Interviewer: The target is a small, acid-soluble spore protein of the alpha/beta type from Coprococcus, or possibly one domain of it: MNRIVERDILNRKITKKNGEKVPIRTLKLQEQLKYEIADELGLFEKIEKSGWGALTASESGRIGGMIRKRNTQNKKKE

The starting binder is a nanobody: QVQLVETGGGLVQAGGSLRLSCAASGNIFILLSMGWFRQAPGKQRELVAAITIFGRTDYADSVKGRFTISRDNTKGSVYLQMNSLKPEDTAVYYCAASLRLRLLRNVNYWGRGTQVTVSS

A model of the two together, with the target as the first chain:
């Protein structure tokens, strides 16, 4: 069979506020999506190592903008 | 909902080329990872090319160097340029879209498919 590989971060771990490391797939769907969008922007490793607070305002704004556009679109398409 | 409409299929001789197009309805195209699956008679549907929302591409080994996926965010379209076609590329080709970035995990929208037939 044909082989194709797509990048997937849902099995990667992140650190919760309580210090526990958990796979991203265990988070709420909206949070999983935030990490996936961040990964598409090349920011996942920065967040994985240094947390969301390490992002610049521009980087955070790009992720937030993509989330808001997606949410607005779902509202119209319901 | 998003509707995906494929065009560009047909009959072509081995060694020839075809360019498939997929138009996506709606205004969420820039949020979608896109790709092409194919299904030959008696076989399982398989992903052959994928392109992410920022343009990163992945290809099945059997099509690397022959097929090129691209997207046009202004037109809301994705394309598959298929060169050096072989009879084993004969299949129905389906456009697919995902809100979750990986087509192998999740496809939210499927096109109806377009037949590609490669004669020897």
């Amino acid at each position: 069979m044909n082989r194709i590989v797509e990048r997937d971060i849902l099995n990667r771990k992140i650190t919760k506020k309580n210090g526990e490391k958990v796979p991203i797939r265990t988070l709420k769907l909206q949070e999983q999506l935030k990490y996936e969008i961040a990964d598409e922007l090349g920011l996942f490793e920065k967040i994985e190592k240094s947390g969301w607070g390490a992002l610049t305002a521009s980087e955070s704004g790009r992720i937030g903008g993509m989330i808001r556009k997606r949410n607005t679109q779902n509202k119209k398409k319901e | 909902q998003v509707q995906l409409v494929e065009t560009g299929g047909g009959l072509v001789q081995a060694g020839g080329s075809l360019r498939l197009s997929c138009a996506a309805s709606g205004n969420i195209f820039i949020l979608l990872s896109m790709g092409w699956f194919r299904q030959a008679p008696g076989k399982q549907r398989e992903l052959v090319a994928a392109i992410t929302i920022f343009g990163r591409t992945d290809y099945a080994d059997s099509v690397k160097g022959r097929f090129t996926i691209s997207r046009d965010n202004t037109k809301g379209s994705v394309y598959l340029q298929m060169n050096s076609l072989k009879p084993e590329d004969t299949a129905v080709y389906y456009c697919a879209a995902s809100l979750r970035l990986r087509l192998l995990r999740n496809v939210n929208y499927w096109g109806r498919g377009t037949q590609v037939t490669v004669s020897s």

Numbering runs sequentially along each chain. Where do they meet?

Designer: The binder's CDR2 and CDR3 loops face an acidic helical patch around target E36 and E40. CDR3 and the framework also follow the target's N-terminal loop, while CDR1 reaches target K69, R70 and Q73. All structures and outcomes here are computed predictions, not measurements.

Interviewer: Does the first candidate, L31R/F54I/L101Y, outperform the start?

Designer: No, it is predicted to underperform. Binder L31 originally touches target K69, F54 lies against E40 and L41, and L101 against E36 and E40. The candidate has no reliable placement. An arginine beside K69 and R70 may be repelled, but any of the swaps could be responsible.

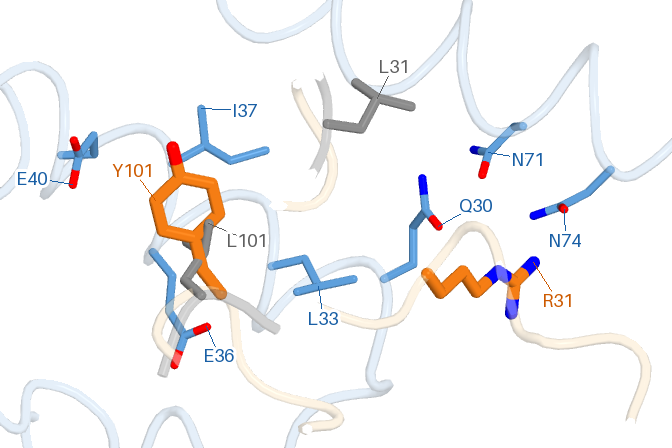
L101Y and L31R near target E36, E40 and N71, with old side chains gray, new ones orange and target residues blue. Each close-up shows one of several predicted models, with close polar atoms joined by dashes; only those that persist from model to model count as bonds in the text.

Interviewer: Evaluate L31E/R100T/L104K: better, worse or equivalent?

Designer: A far worse binder, in the prediction, with no settled pose. Threonine cannot replace binder R100's salt bridge to target E36, and charges replace the leucines touching target K69 and I4. Their separate costs are unknown.

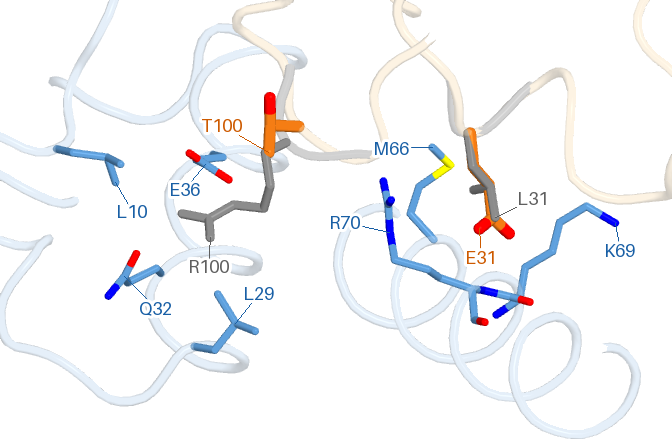
L31E and R100T overlaid on the earlier pose, near target E36, K69 and R70.

Interviewer: Is F54D alone favourable or unfavourable?

Designer: Strongly unfavourable, as modelled, and the docking becomes uncertain. The binder's ring rests against target E40 and L41. Aspartate removes that cover and puts a negative charge beside E40, so repulsion is a likely cause.

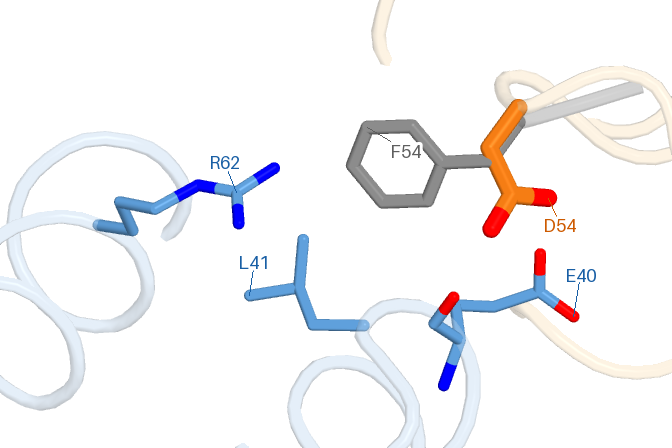
F54D overlaid on the earlier pose, near target E40, L41 and R62.

Interviewer: True or false: with L103M, the binder no longer binds as well.

Designer: True, it is expected to bind less well. Binder L103 hydrogen-bonds to target E6 through its backbone, which methionine shares, yet no dependable pose emerges. The contacts don't explain this one.

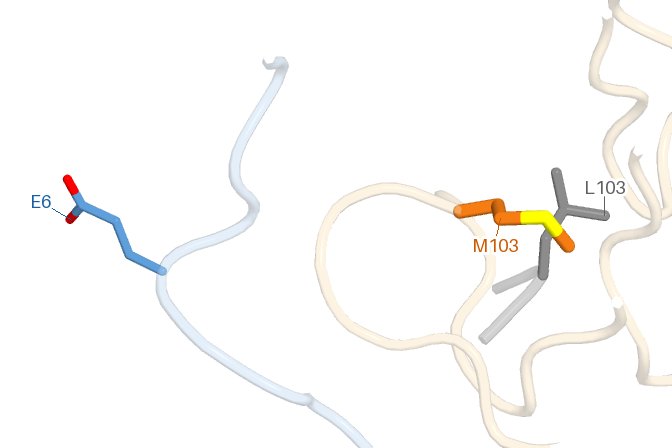
L103M beside target E6.

Interviewer: Does R100S/R102K/L104V make it stick better?

Designer: No, predicted binding is much worse, and the arrangement is unresolved. Binder R100 bonds to target Q32 and E36, R102 lies along E6 to D8, and L104 touches I4. Shortening all these side chains may loosen CDR3's hold.

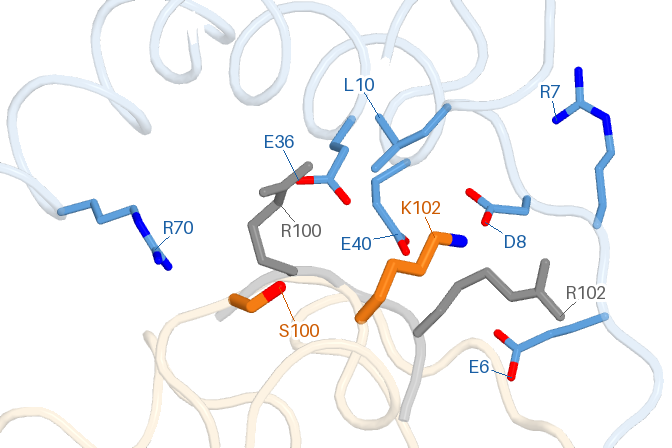
R102K and R100S near target E6, R7, D8 and E36.

Interviewer: Does R102E outperform the baseline, still the starting design?

Designer: No, the model has it underperforming, without a trustworthy pose. The binder's arginine hydrogen-bonds to the backbone of target R7, between acidic E6 and D8. Glutamate cannot donate that bond and probably repels those neighbours.

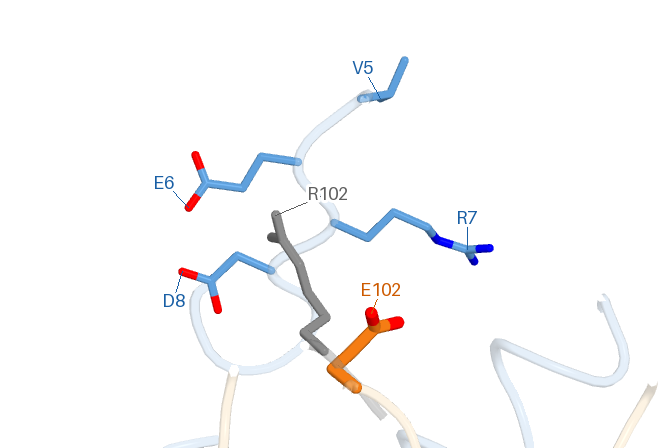
R102E beside target V5, E6, R7 and D8.

Interviewer: How do you rate I28M/F54S/R56K?

Designer: Equivalent in predicted binding, so the baseline stays. Binder M28 keeps the contact with target Q73. S54 trades the ring's packing for hydrogen bonds to target E40. K56 loses the arginine's salt bridge to E40, but also its closeness to positively charged target R7. Gains and losses may cancel, and position 54 can evidently do without a ring in this combination.

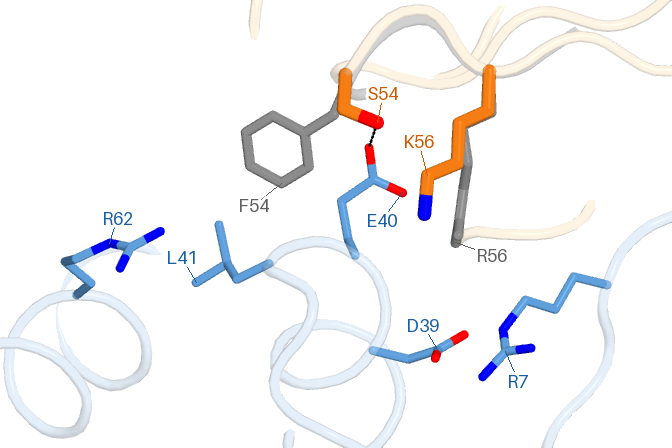
F54S and R56K near target R7, E40 and L41.

Interviewer: Is N27Q/R56I/Y59T favourable for binding?

Designer: It is computed to be very unfavourable, with no clear docking. Binder N27 has no lasting contact, and Y59 only grazes target R3 and I4. Losing R56's salt bridge to target E40 is a suspect, though the previous candidate tolerates that loss.

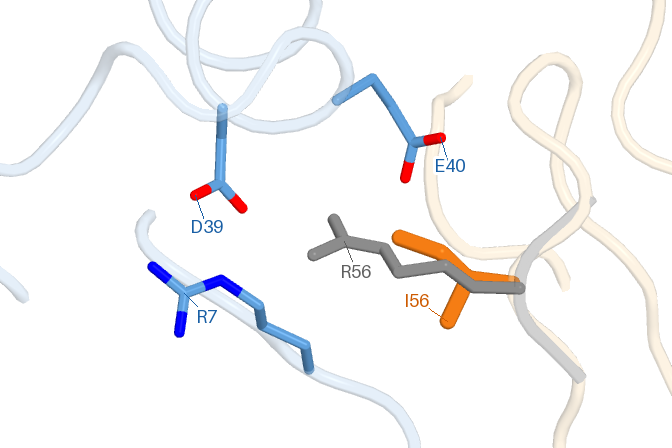
R56I overlaid on the earlier pose, near target R7, D39 and E40.

Interviewer: True or false: I53D/R56K/L101A binds less well than the baseline.

Designer: True, far less well by prediction, and its position is uncertain. Binder I53 sits at the edge of target E40 and M66, so aspartate brings an acid near E40. Alanine also trims L101's contact with target E36 and E40. Either could matter, as could R56K.

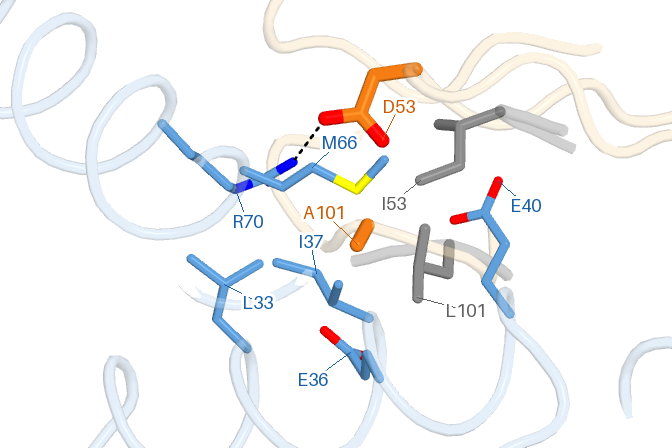
L101A and I53D near target E36, E40 and M66.

Interviewer: Does T52L help it stick?

Designer: Yes, it improves predicted binding and becomes the baseline. Leucine gives up threonine's hydrogen bond to target E40 but still rests against it. The backbones of binder I53 and F54 now bond to E40, and I53 meets target M66. I infer that CDR2 seats better, outweighing losses that include binder R56's salt bridge.

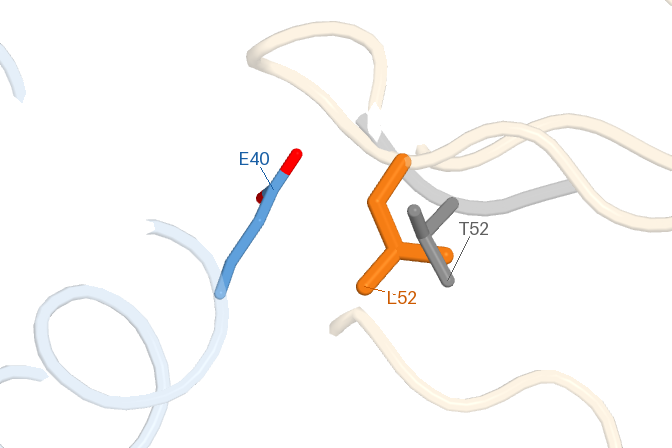
T52L beside target E40.

Interviewer: Does F54Y/L99T/R100L outperform that new baseline?

Designer: No, they are predicted to perform alike, so T52L alone carries forward. Binder Y54 extends the ring's contacts to target I37 and hydrogen-bonds to the backbone of R62. T99 keeps the backbone bond to target R70. L100 loses the arginine's bonds to target Q32 and E36 but lies against L29 and L33. Binder R105 and R102 pick up Q32 and E36 respectively, perhaps compensating.

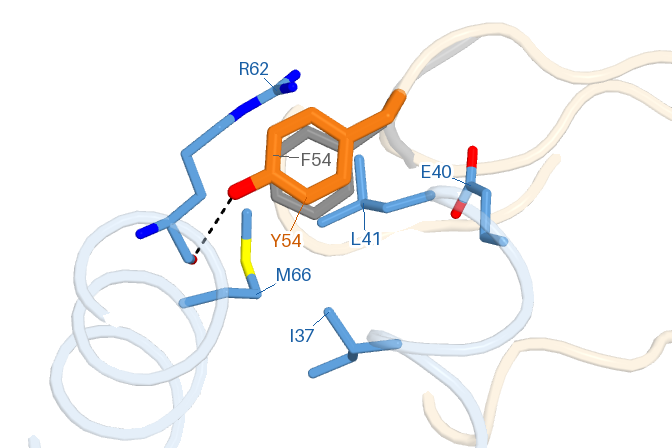
F54Y among target I37, E40, L41, R62 and M66.

Interviewer: Evaluate R56D/R100W/R105K.

Designer: Much worse, as computed, with no convincing pose. Aspartate at binder 56 puts an acid against target E40. Tryptophan cannot make R100's salt bridge to target E36, and lysine may not span target D8 and E36 as R105 does. The blame can't be divided.

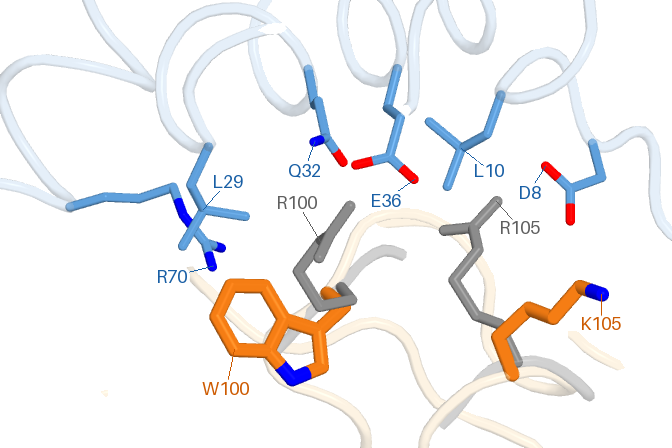
R100W and R105K overlaid on the earlier pose, near target D8, Q32 and E36.

Interviewer: Favourable or unfavourable: L101F/R102F/R105K?

Designer: Unfavourable, the prediction says. Binder F101 adds contact with target E40, but F102 touches only V5, losing the arginine's bonds to target R7 and D39. K105 keeps the salt bridge to target D8 but not E36. Binder L103 and L104 also lose their backbone bonds to target E6, suggesting that CDR3 loosens from the N-terminal loop.

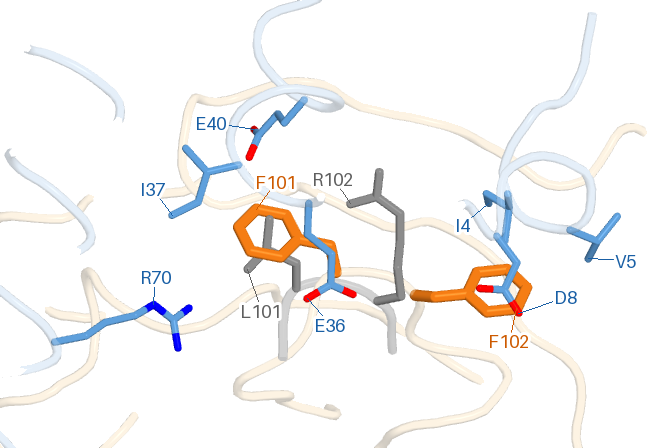
L101F and R102F near target V5, E36, I37 and E40.

Interviewer: True or false: L52T/I53V/L99E weakens binding.

Designer: True, and heavily in the model, which cannot place it reliably. This undoes the helpful leucine and shortens binder I53, which touches target M66. Glutamate at 99 might seem suited to target R70, but the existing bond there comes from the binder's backbone and needs no charge.

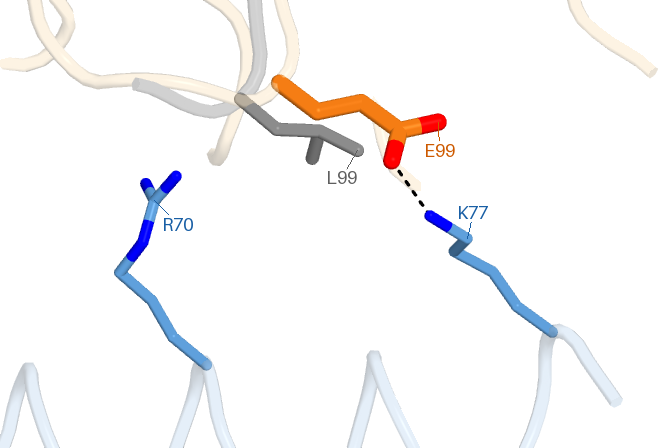
L99E near target R70 and K77.

Interviewer: Does S33A/L99S/L101G make it stick better?

Designer: No, modelled binding gets worse. Binder 33 has no stable contact either way, and S99 keeps the backbone bond to target R70. Glycine at 101 only brushes the target, where leucine rested on E36 and I37. The binder shifts, with its I28 and L31 losing contact while N27 and F29 move in. Lost bulk or added flexibility may be why.

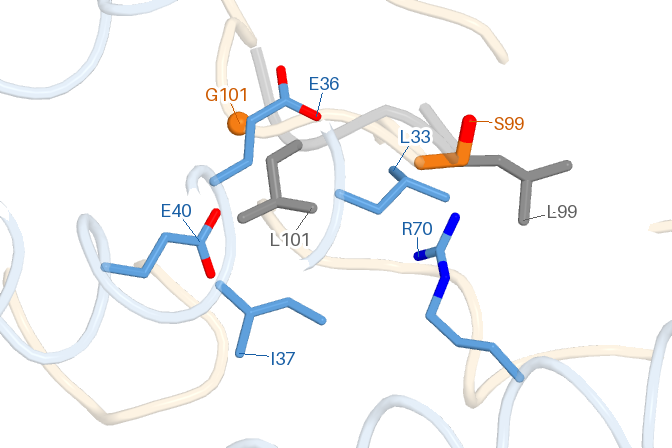
L101G and L99S near target E36, I37, E40 and R70.

Interviewer: Does R56K/L101N/N108D outperform the baseline?

Designer: Yes, by a large predicted margin, and all these swaps join T52L in the baseline. Binder N101 replaces leucine's purely nonpolar contact with a side-chain hydrogen bond to target E40 and a backbone bond to E36. K56 stays against E40 and adds a backbone bond to it, while position 108 still makes no lasting contact. An amide suits this acidic patch, though this candidate alone can't assign credit.

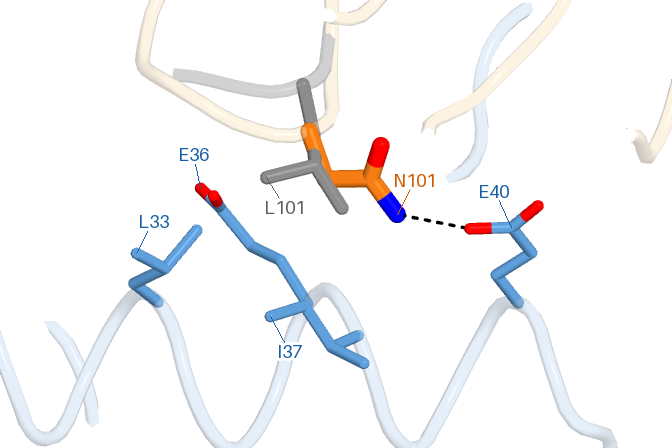
L101N beside target L33, E36, I37 and E40.

Interviewer: And N101L on that baseline: better, worse or equivalent?

Designer: Worse, by prediction. Leucine lies against target E36, I37 and E40 but loses the hydrogen bonds. This isolates a contribution from binder N101 and suggests that bonding to these glutamates is worth more than covering them.

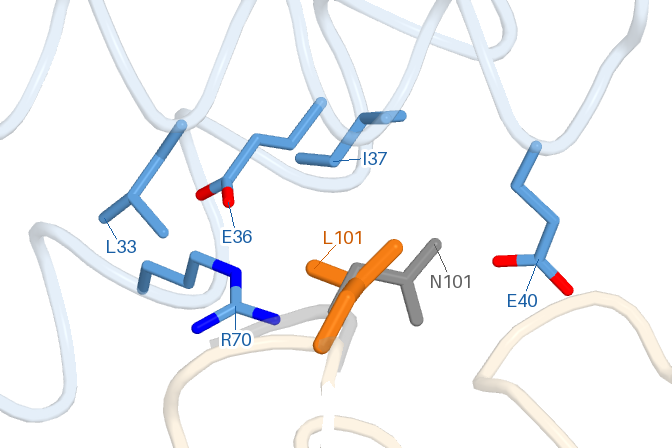
N101L beside target E36, I37 and E40.

Interviewer: Is L31I/L99S/N101L favourable?

Designer: It is predicted to be highly unfavourable, with no secure pose. Besides losing N101's bonds, it reshapes binder L31, now nestled among target M66, K69, R70 and Q73, and shrinks L99, whose backbone bonds to R70. The drop exceeds that for N101L alone, so one or both added swaps probably cost something.

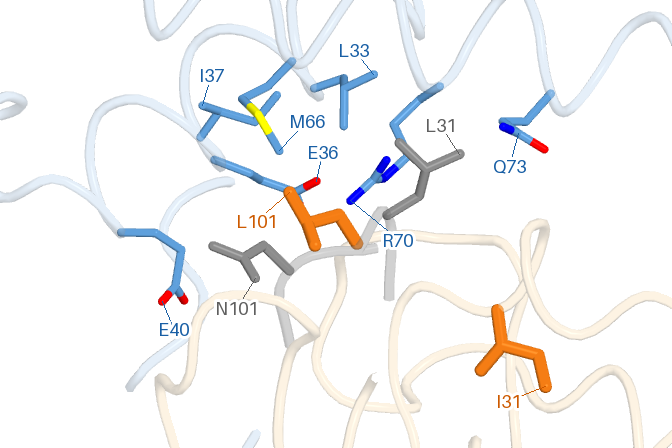
N101L and L31I near target E36, E40, M66 and R70.

Interviewer: Which design is best overall?

Designer: T52L/R56K/L101N/N108D, predicted to bind far better than the start, with a moderately confident interface: QVQLVETGGGLVQAGGSLRLSCAASGNIFILLSMGWFRQAPGKQRELVAAILIFGKTDYADSVKGRFTISRDNTKGSVYLQMNSLKPEDTAVYYCAASLRNRLLRNVDYWGRGTQVTVSS

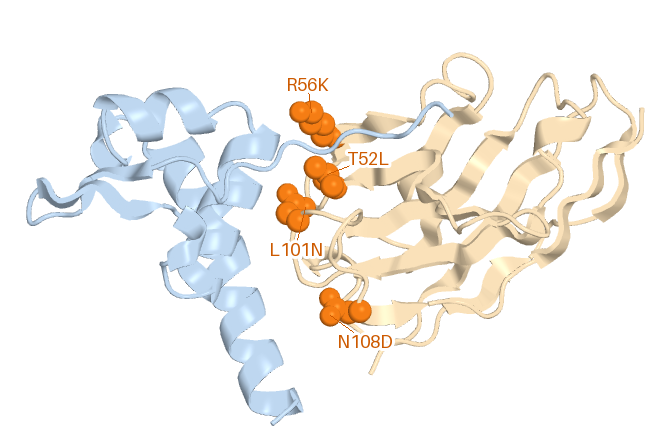
The whole final complex, with the target pale blue, the binder pale orange and side chains that differ from the start as orange spheres.

Interviewer: What does this target want from a binder?

Designer: The predictions favor hydrogen-bond donors around target E36 and E40. Binder N101 bonds to both, and the backbone of 53 to 56 gathers around E40, with leucine preferred over threonine at 52. Binder I53 and F54 cover the nonpolar patch at target I37 and M66, though tyrosine or serine at 54 is tolerated in combination.

They also favor keeping arginines at binder 100, 102 and 105, facing target E36 and D8, although leucine at 100 passes alongside other swaps. Keep L103 and L104, whose backbones hold target E6, and L31 against the helix carrying R70. Avoid acids at binder 54 and 102, and methionine at 103. Acids at 53 and 56 and very small residues at 101 also look risky, but appear only in combinations.